# Variants of a minibinder against a zinc/iron-chelating domain-containing protein

The target is a zinc/iron-chelating domain-containing protein from Alphaproteobacteria.

Target sequence: MSKFDYDCSKCAAICCIALKFRKIDQFPYDKEQGERCRHLNDKNGCTIHNELEQHSCQSCIKFSCYGAGPHIIKCYSKTDWQNDPELTEELYDKFLFLMAMFKVAHVTEQALINKGLNPKGLLKDFFKMVATRQKIPKVSDHENSNVFTESWNKKMRDWISKNA

Starting binder sequence: MFQFVDPEDYLDEVKGMSDEEKEQFLRDLAREVADERGLSEEDYKSWADEDVVKNKVYPFKLLHSLREALNS

All structures and outcomes here are computed predictions, and none comes from an experiment.

## Trial 1: K54Q and K61Y

Problem: In the binder's fourth helix, K54 rests on target H142 and K61 forms a salt bridge with target E150. How do K54Q and K61Y together compare with the parent, the best design so far?

Solution: The pair ranks far lower. Q54 makes no lasting contact, Y61 lies against target E150 and hydrogen-bonds to N153, and the binder shifts. Losing the charge pair may be the cost, though the swaps are not separated here.

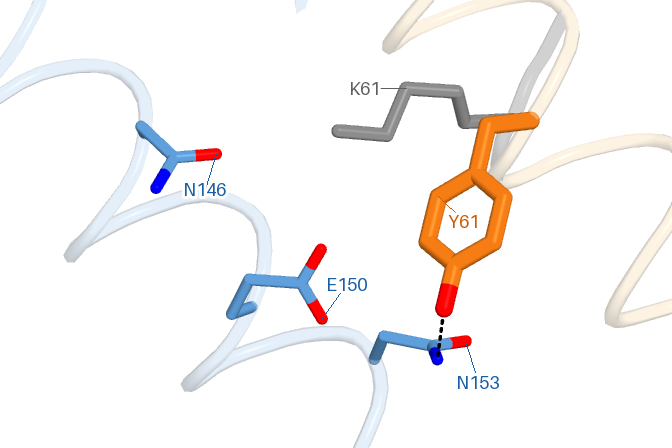
K61Y near target N146, E150 and N153, with the old side chain gray, the new one orange and target residues blue. Only one of the repeated predictions is pictured each time, with dashes for its possible hydrogen bonds; the discussion ignores those that don't recur across predictions.

## Trial 2: K61I

Problem: What if K61I alone replaces the binder lysine that pairs with target E150?

Solution: This also ranks far lower. I61 finds no steady partner, and the binder moves, giving up contacts with target I24 and R22. Both uncharged replacements fare poorly, suggesting that a positive charge opposite E150 helps position the helix.

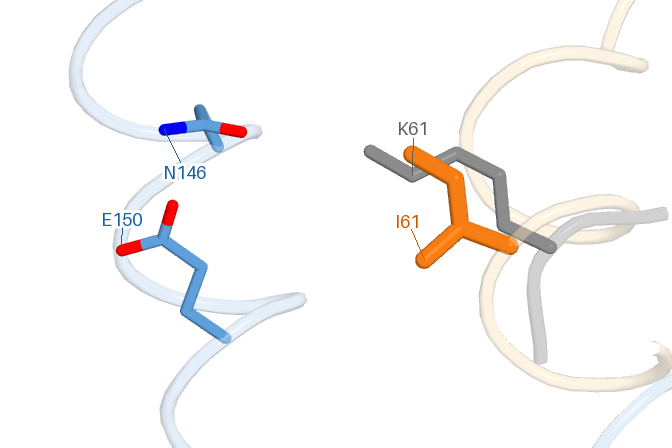
K61I with target N146 and E150.

## Trial 3: Y58F and L62I

Problem: Binder Y58 contacts target F97, S145, N146 and T149. One turn along, L62 nestles among target M101, V104, T149, W152 and N153. What do Y58F and L62I do?

Solution: The variant ranks about level, and the parent stays. F58, lacking the hydroxyl, meets the nonpolar target residues F97, A100 and M101, while I62 keeps every neighbor except N153. These similar side chains probably cover the hydrophobic surface about as well.

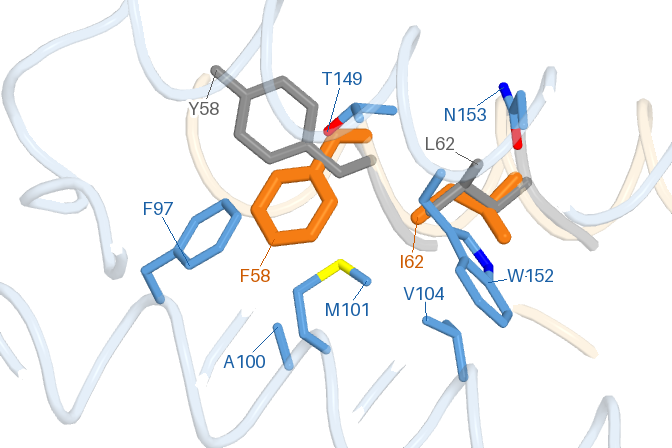
Y58F and L62I among target F97, A100, M101, V104, T149, W152 and N153.

## Trial 4: R37Q and Y58L

Problem: R37, in the binder's second helix, hydrogen-bonds to the backbone of target I24 and touches Q26. Binder Y58 lies against target F97, S145, N146 and T149. How do R37Q and Y58L fare?

Solution: They rank far lower, and the binder cannot be placed reliably. A long charged side chain and an aromatic ring disappear together, so either loss could matter.

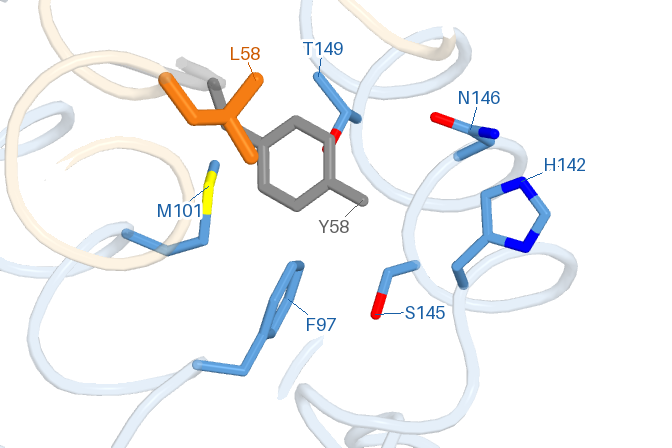
Y58L with target F97, M101, H142, S145, N146 and T149.

## Trial 5: K54D

Problem: Binder K54 leans on target H142. What follows from reversing its charge with K54D?

Solution: The rank is essentially unchanged, so the parent is retained. D54 still touches H142 and adds a hydrogen bond to it. A positive charge seems unnecessary at this position.

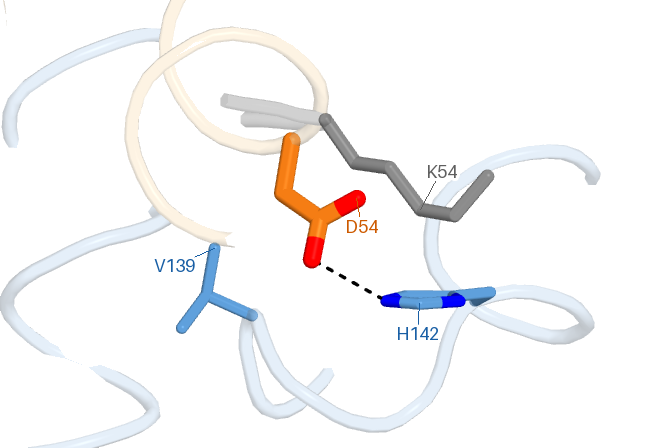
K54D beside target V139 and H142.

## Trial 6: M1V

Problem: The binder's first residue, M1, sits in a loop against target M99. What is the effect of M1V?

Solution: M1V ranks far lower and yields no dependable model of the complex. Short, branched valine may lack methionine's flexible reach, but there are no new contacts against which to check this.

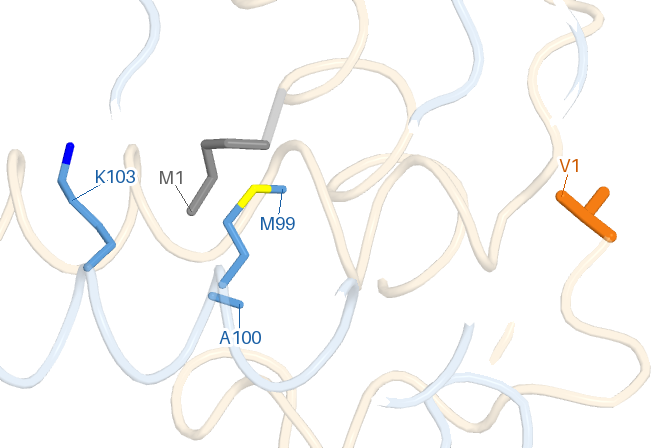
M1V overlaid on the parent's pose, near target M99, A100 and K103.

## Trial 7: A34K and L70A

Problem: A34, in the binder's second helix, grazes target I24. L70, at the end of the fourth, contacts target L112, K115 and I160. Where do A34K and L70A place the design?

Solution: It ranks far lower, with its placement uncertain. Lysine may crowd the target loop, or alanine may leave a hydrophobic patch uncovered. This pair cannot distinguish the two.

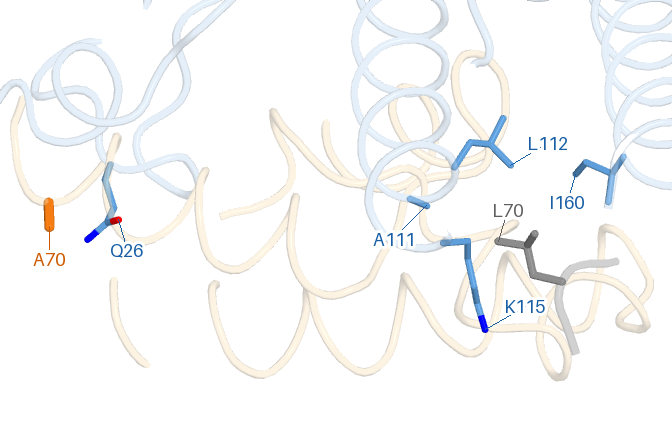
L70A overlaid on the parent's pose, with target Q26, A111, L112, K115 and I160.

## Trial 8: R37Q

Problem: Binder R37 reaches target Q26 and the I24 backbone. What does R37Q do alone?

Solution: Even alone it ranks far lower, again without a trustworthy pose. Arginine's length and charge probably help seat the binder on this loop. The swap could account for trial 4, leaving the effect of Y58L unknown.

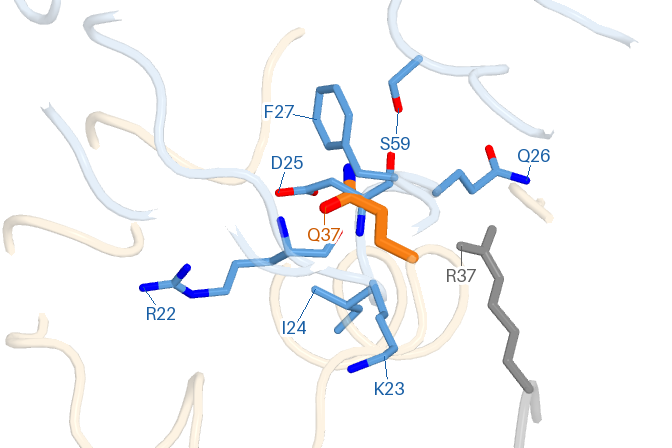
R37Q overlaid on the parent's pose, beside target R22 through F27 and S59.

## Trial 9: R37N and L62M

Problem: Binder R37 meets target I24 and Q26, while L62 sits in the patch around target V104 and W152. What comes of R37N with L62M?

Solution: The combination ranks far lower. The binder shifts, bringing N37 to target A111 and N114. M62 retains most of leucine's neighbors, so the missing arginine is the likelier cause.

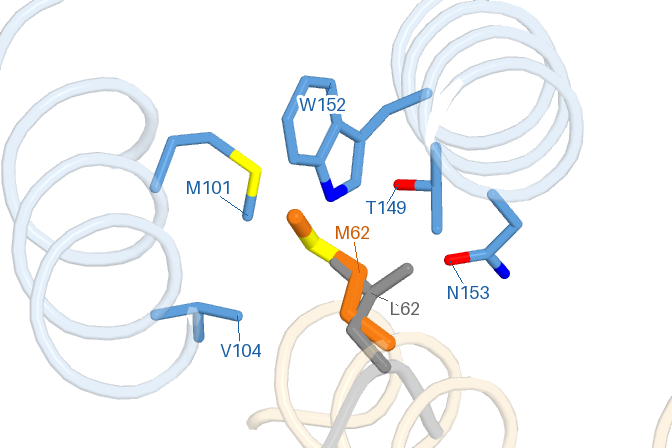
L62M among target M101, V104, T149, W152 and N153.

## Trial 10: R37Y and A69I

Problem: Binder R37 contacts target I24 and Q26, and A69, in the fourth helix, touches target R157 and I160. How do R37Y and A69I compare with the parent?

Solution: They rank far lower. I69 keeps both neighbors, but Y37 has no stable contact, and the displaced binder loses its F4 and L39 packing against target I24. Replacing arginine again looks responsible, although A69I is not isolated.

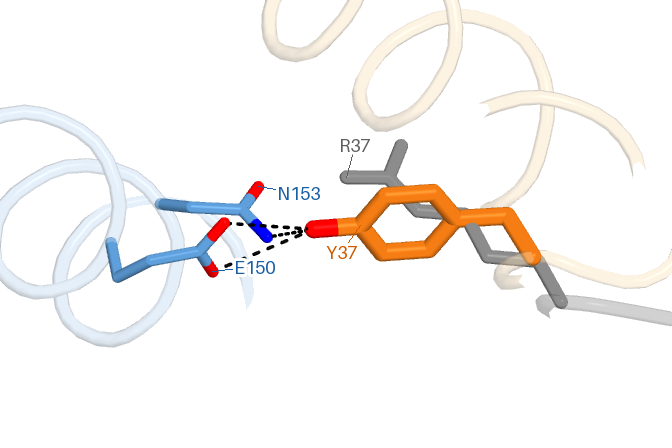
R37Y with target E150 and N153, the parent overlaid on the variant's pose.

## Trial 11: D51L and P59A

Problem: In the binder's fourth helix, D51 brushes target S140 and H142, and P59 rests on target V104. What happens with D51L and P59A?

Solution: The design ranks higher and becomes the parent. L51 settles against target V139 and S140, while A59 only skims V104. Leucine's packing could help, as could replacing a helix-disrupting proline with helix-favoring alanine. This trial credits neither on its own.

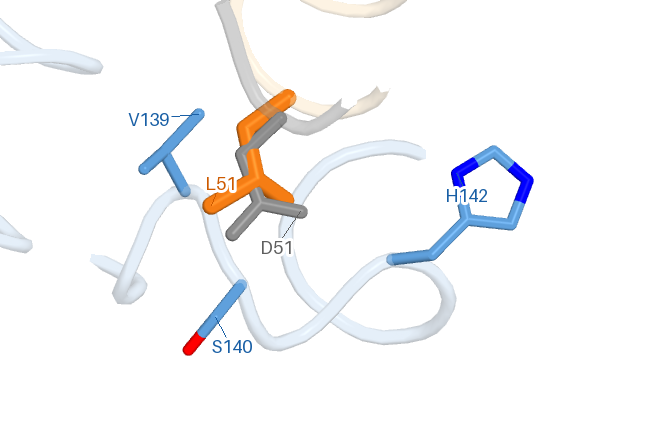
D51L beside target V139, S140 and H142.

## Trial 12: A34K and R37W

Problem: Binder A34 lies just within reach of target I24, whose backbone hydrogen-bonds with binder R37. What do A34K and R37W bring?

Solution: The result ranks far lower. The binder is repositioned, with K34 lacking a steady partner, W37 on target A111, and the salt bridge from binder D6 to target K103 broken. The two large replacements may fit poorly beside the I24 loop.

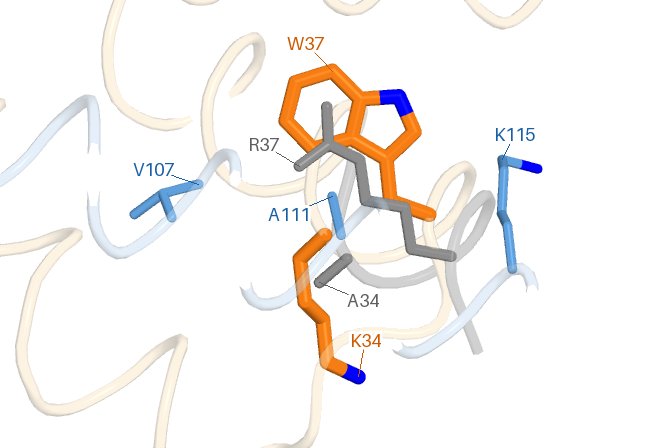
A34K and R37W with target V107, A111 and K115, the parent overlaid on the variant's pose.

## Trial 13: A34F

Problem: Binder A34 makes only glancing contact with target I24. How does A34F fare?

Solution: Phenylalanine ranks far lower. The binder shifts so that F34 meets target V107, while binder R37 and L39 lose contacts with I24. The ring is probably too bulky for the original arrangement.

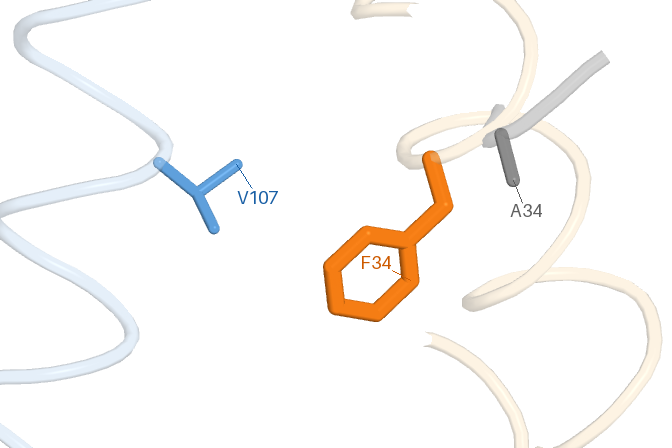
A34F with target V107, the parent overlaid on the variant's pose.

## Trial 14: A34V

Problem: At that same binder alanine, on the edge of target I24, what does A34V do?

Solution: Valine ranks higher and is carried forward. V34 itself still hardly meets I24, but binder E42 gains contact with target R22, and binder D43 hydrogen-bonds to the backbone of target K23. Hydrogen bonds from binder R37 to I24 and from binder S46 to R22 disappear. A little extra bulk may adjust how the helices sit on this loop without displacing them.

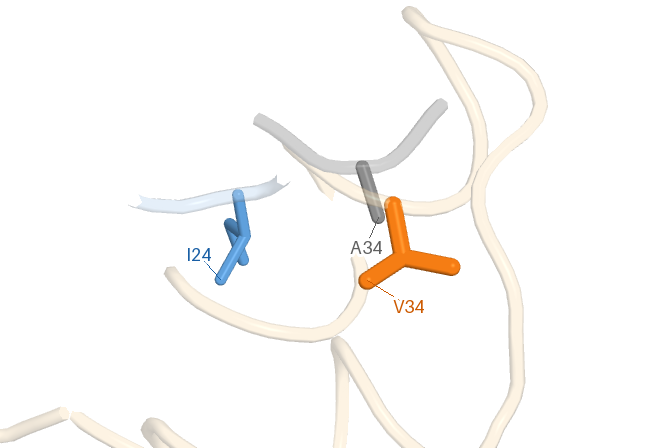
A34V next to target I24.

## Trial 15: N55E

Problem: N55, in the binder's fourth helix, hydrogen-bonds to the backbone of target L96 and touches V139. What is the effect of N55E?

Solution: It ranks lower. E55 lies against target A100 instead, and the contacts gained in trial 14 are lost. Asparagine can donate a hydrogen bond to a backbone carbonyl and charged glutamate cannot, which plausibly explains the drop.

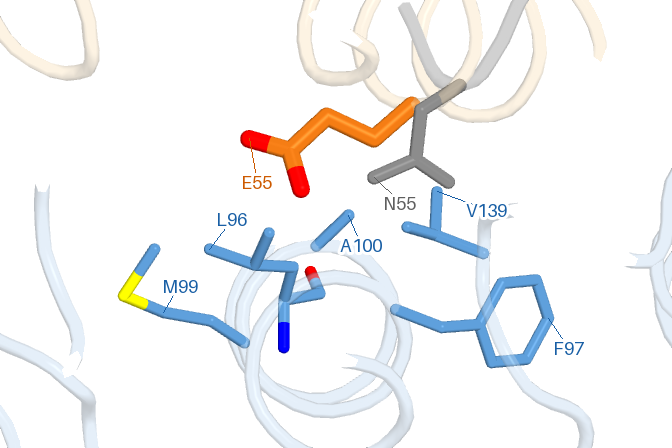
N55E with target L96, F97, M99, A100 and V139.

## Trial 16: H64Q

Problem: Binder H64, also in the fourth helix, has no consistent target contact. Does H64Q matter?

Solution: The variant roughly ties with the parent and is not kept. Q64 finds no regular partner either, which probably explains the tolerance, even though a few contacts drop away elsewhere.

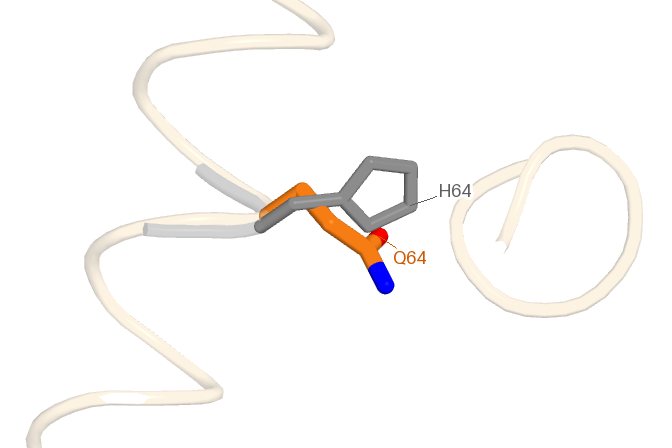
H64Q, with no target residue near enough to draw.

## Trial 17: E68Q

Problem: Late in the fourth helix, binder E68 forms a salt bridge with target R157. What happens when E68Q removes the charge?

Solution: The rank holds about steady, and the parent remains. Q68 scarcely reaches R157. This salt bridge seems dispensable, perhaps because binder S65 also engages that arginine.

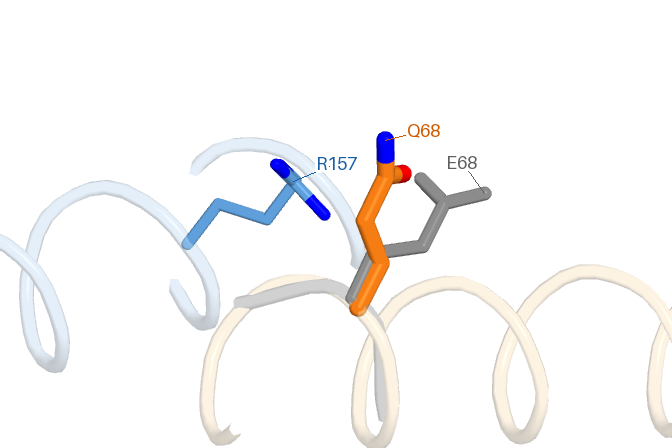
E68Q beside target R157.

## Trial 18: A30L

Problem: A30, one turn before V34 in the binder's second helix, lightly touches target I24. Where does A30L rank?

Solution: Far lower. L30 still only grazes I24. Binder R37 regains its backbone hydrogen bond there, but binder E42 and D43 lose contacts with target R22 and K23. Leucine may disturb the local fit, though the contacts do not explain so large a fall.

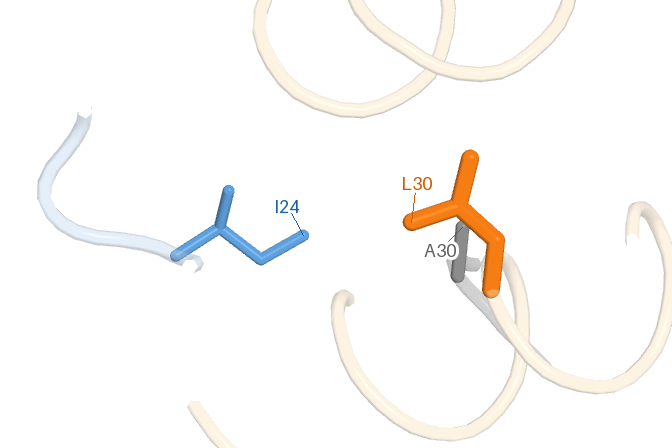
A30L next to target I24.

## Trial 19: L51D

Problem: Binder L51 lies against target V139 and S140. What happens when L51D restores the starting residue?

Solution: The variant ranks higher and takes over as parent. D51 keeps both contacts and hydrogen-bonds to target H142, which binder E50 now touches too. Aspartate probably suits this partly polar site better. That points to P59A as the helpful swap in trial 11, although A34V has since changed the background.

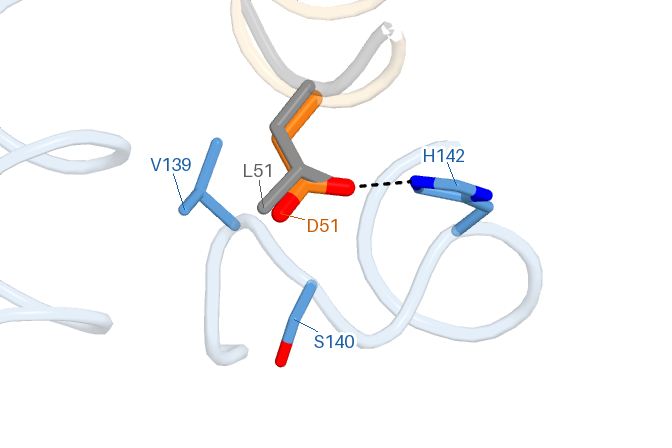
L51D beside target V139, S140 and H142.

## The final design

The best design overall comes from trial 19 and differs from the start by A34V and P59A. It ranks far higher than the start, and its interface is predicted with confidence.

Final binder sequence: MFQFVDPEDYLDEVKGMSDEEKEQFLRDLAREVVDERGLSEEDYKSWADEDVVKNKVYAFKLLHSLREALNS

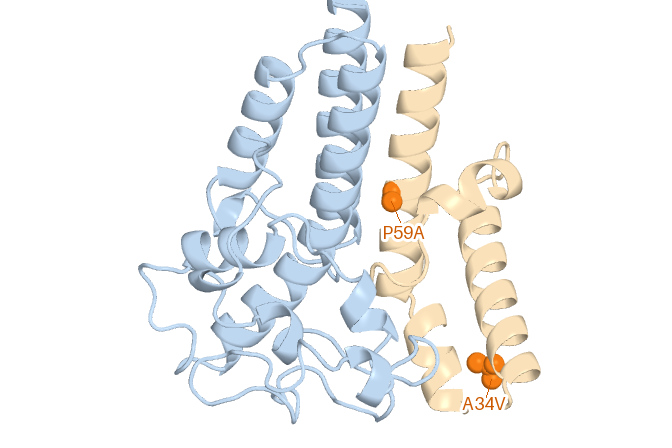
The final complex, with the target pale blue, the binder pale orange and the A34V and P59A side chains as orange spheres.

## What this target wants from a binder

The predictions favor a helix that lays hydrophobic side chains along the target's helices. Binder Y58, L62, L63, L66 and L70 cover a strip running from target F97 through V104 and W152 to L112 and I160. Phenylalanine at 58 with isoleucine at 62 is tolerated, and alanine appears preferable to proline at 59.

Around that strip, the favored polar residues are lysine at binder 61 for target E150, asparagine at 55 for the target L96 backbone, and aspartate at 51 for target H142. Binder positions 54, 64 and 68 each accept another polar residue.

Near the target's I24 loop, the models favor a small residue at binder 30, valine at 34 and arginine at 37, even though that arginine's starting hydrogen bond does not persist. They disfavor leucine at 30, a bulky ring at 34, any tested replacement of R37, glutamate at 55, an uncharged residue at 61 and valine in place of M1.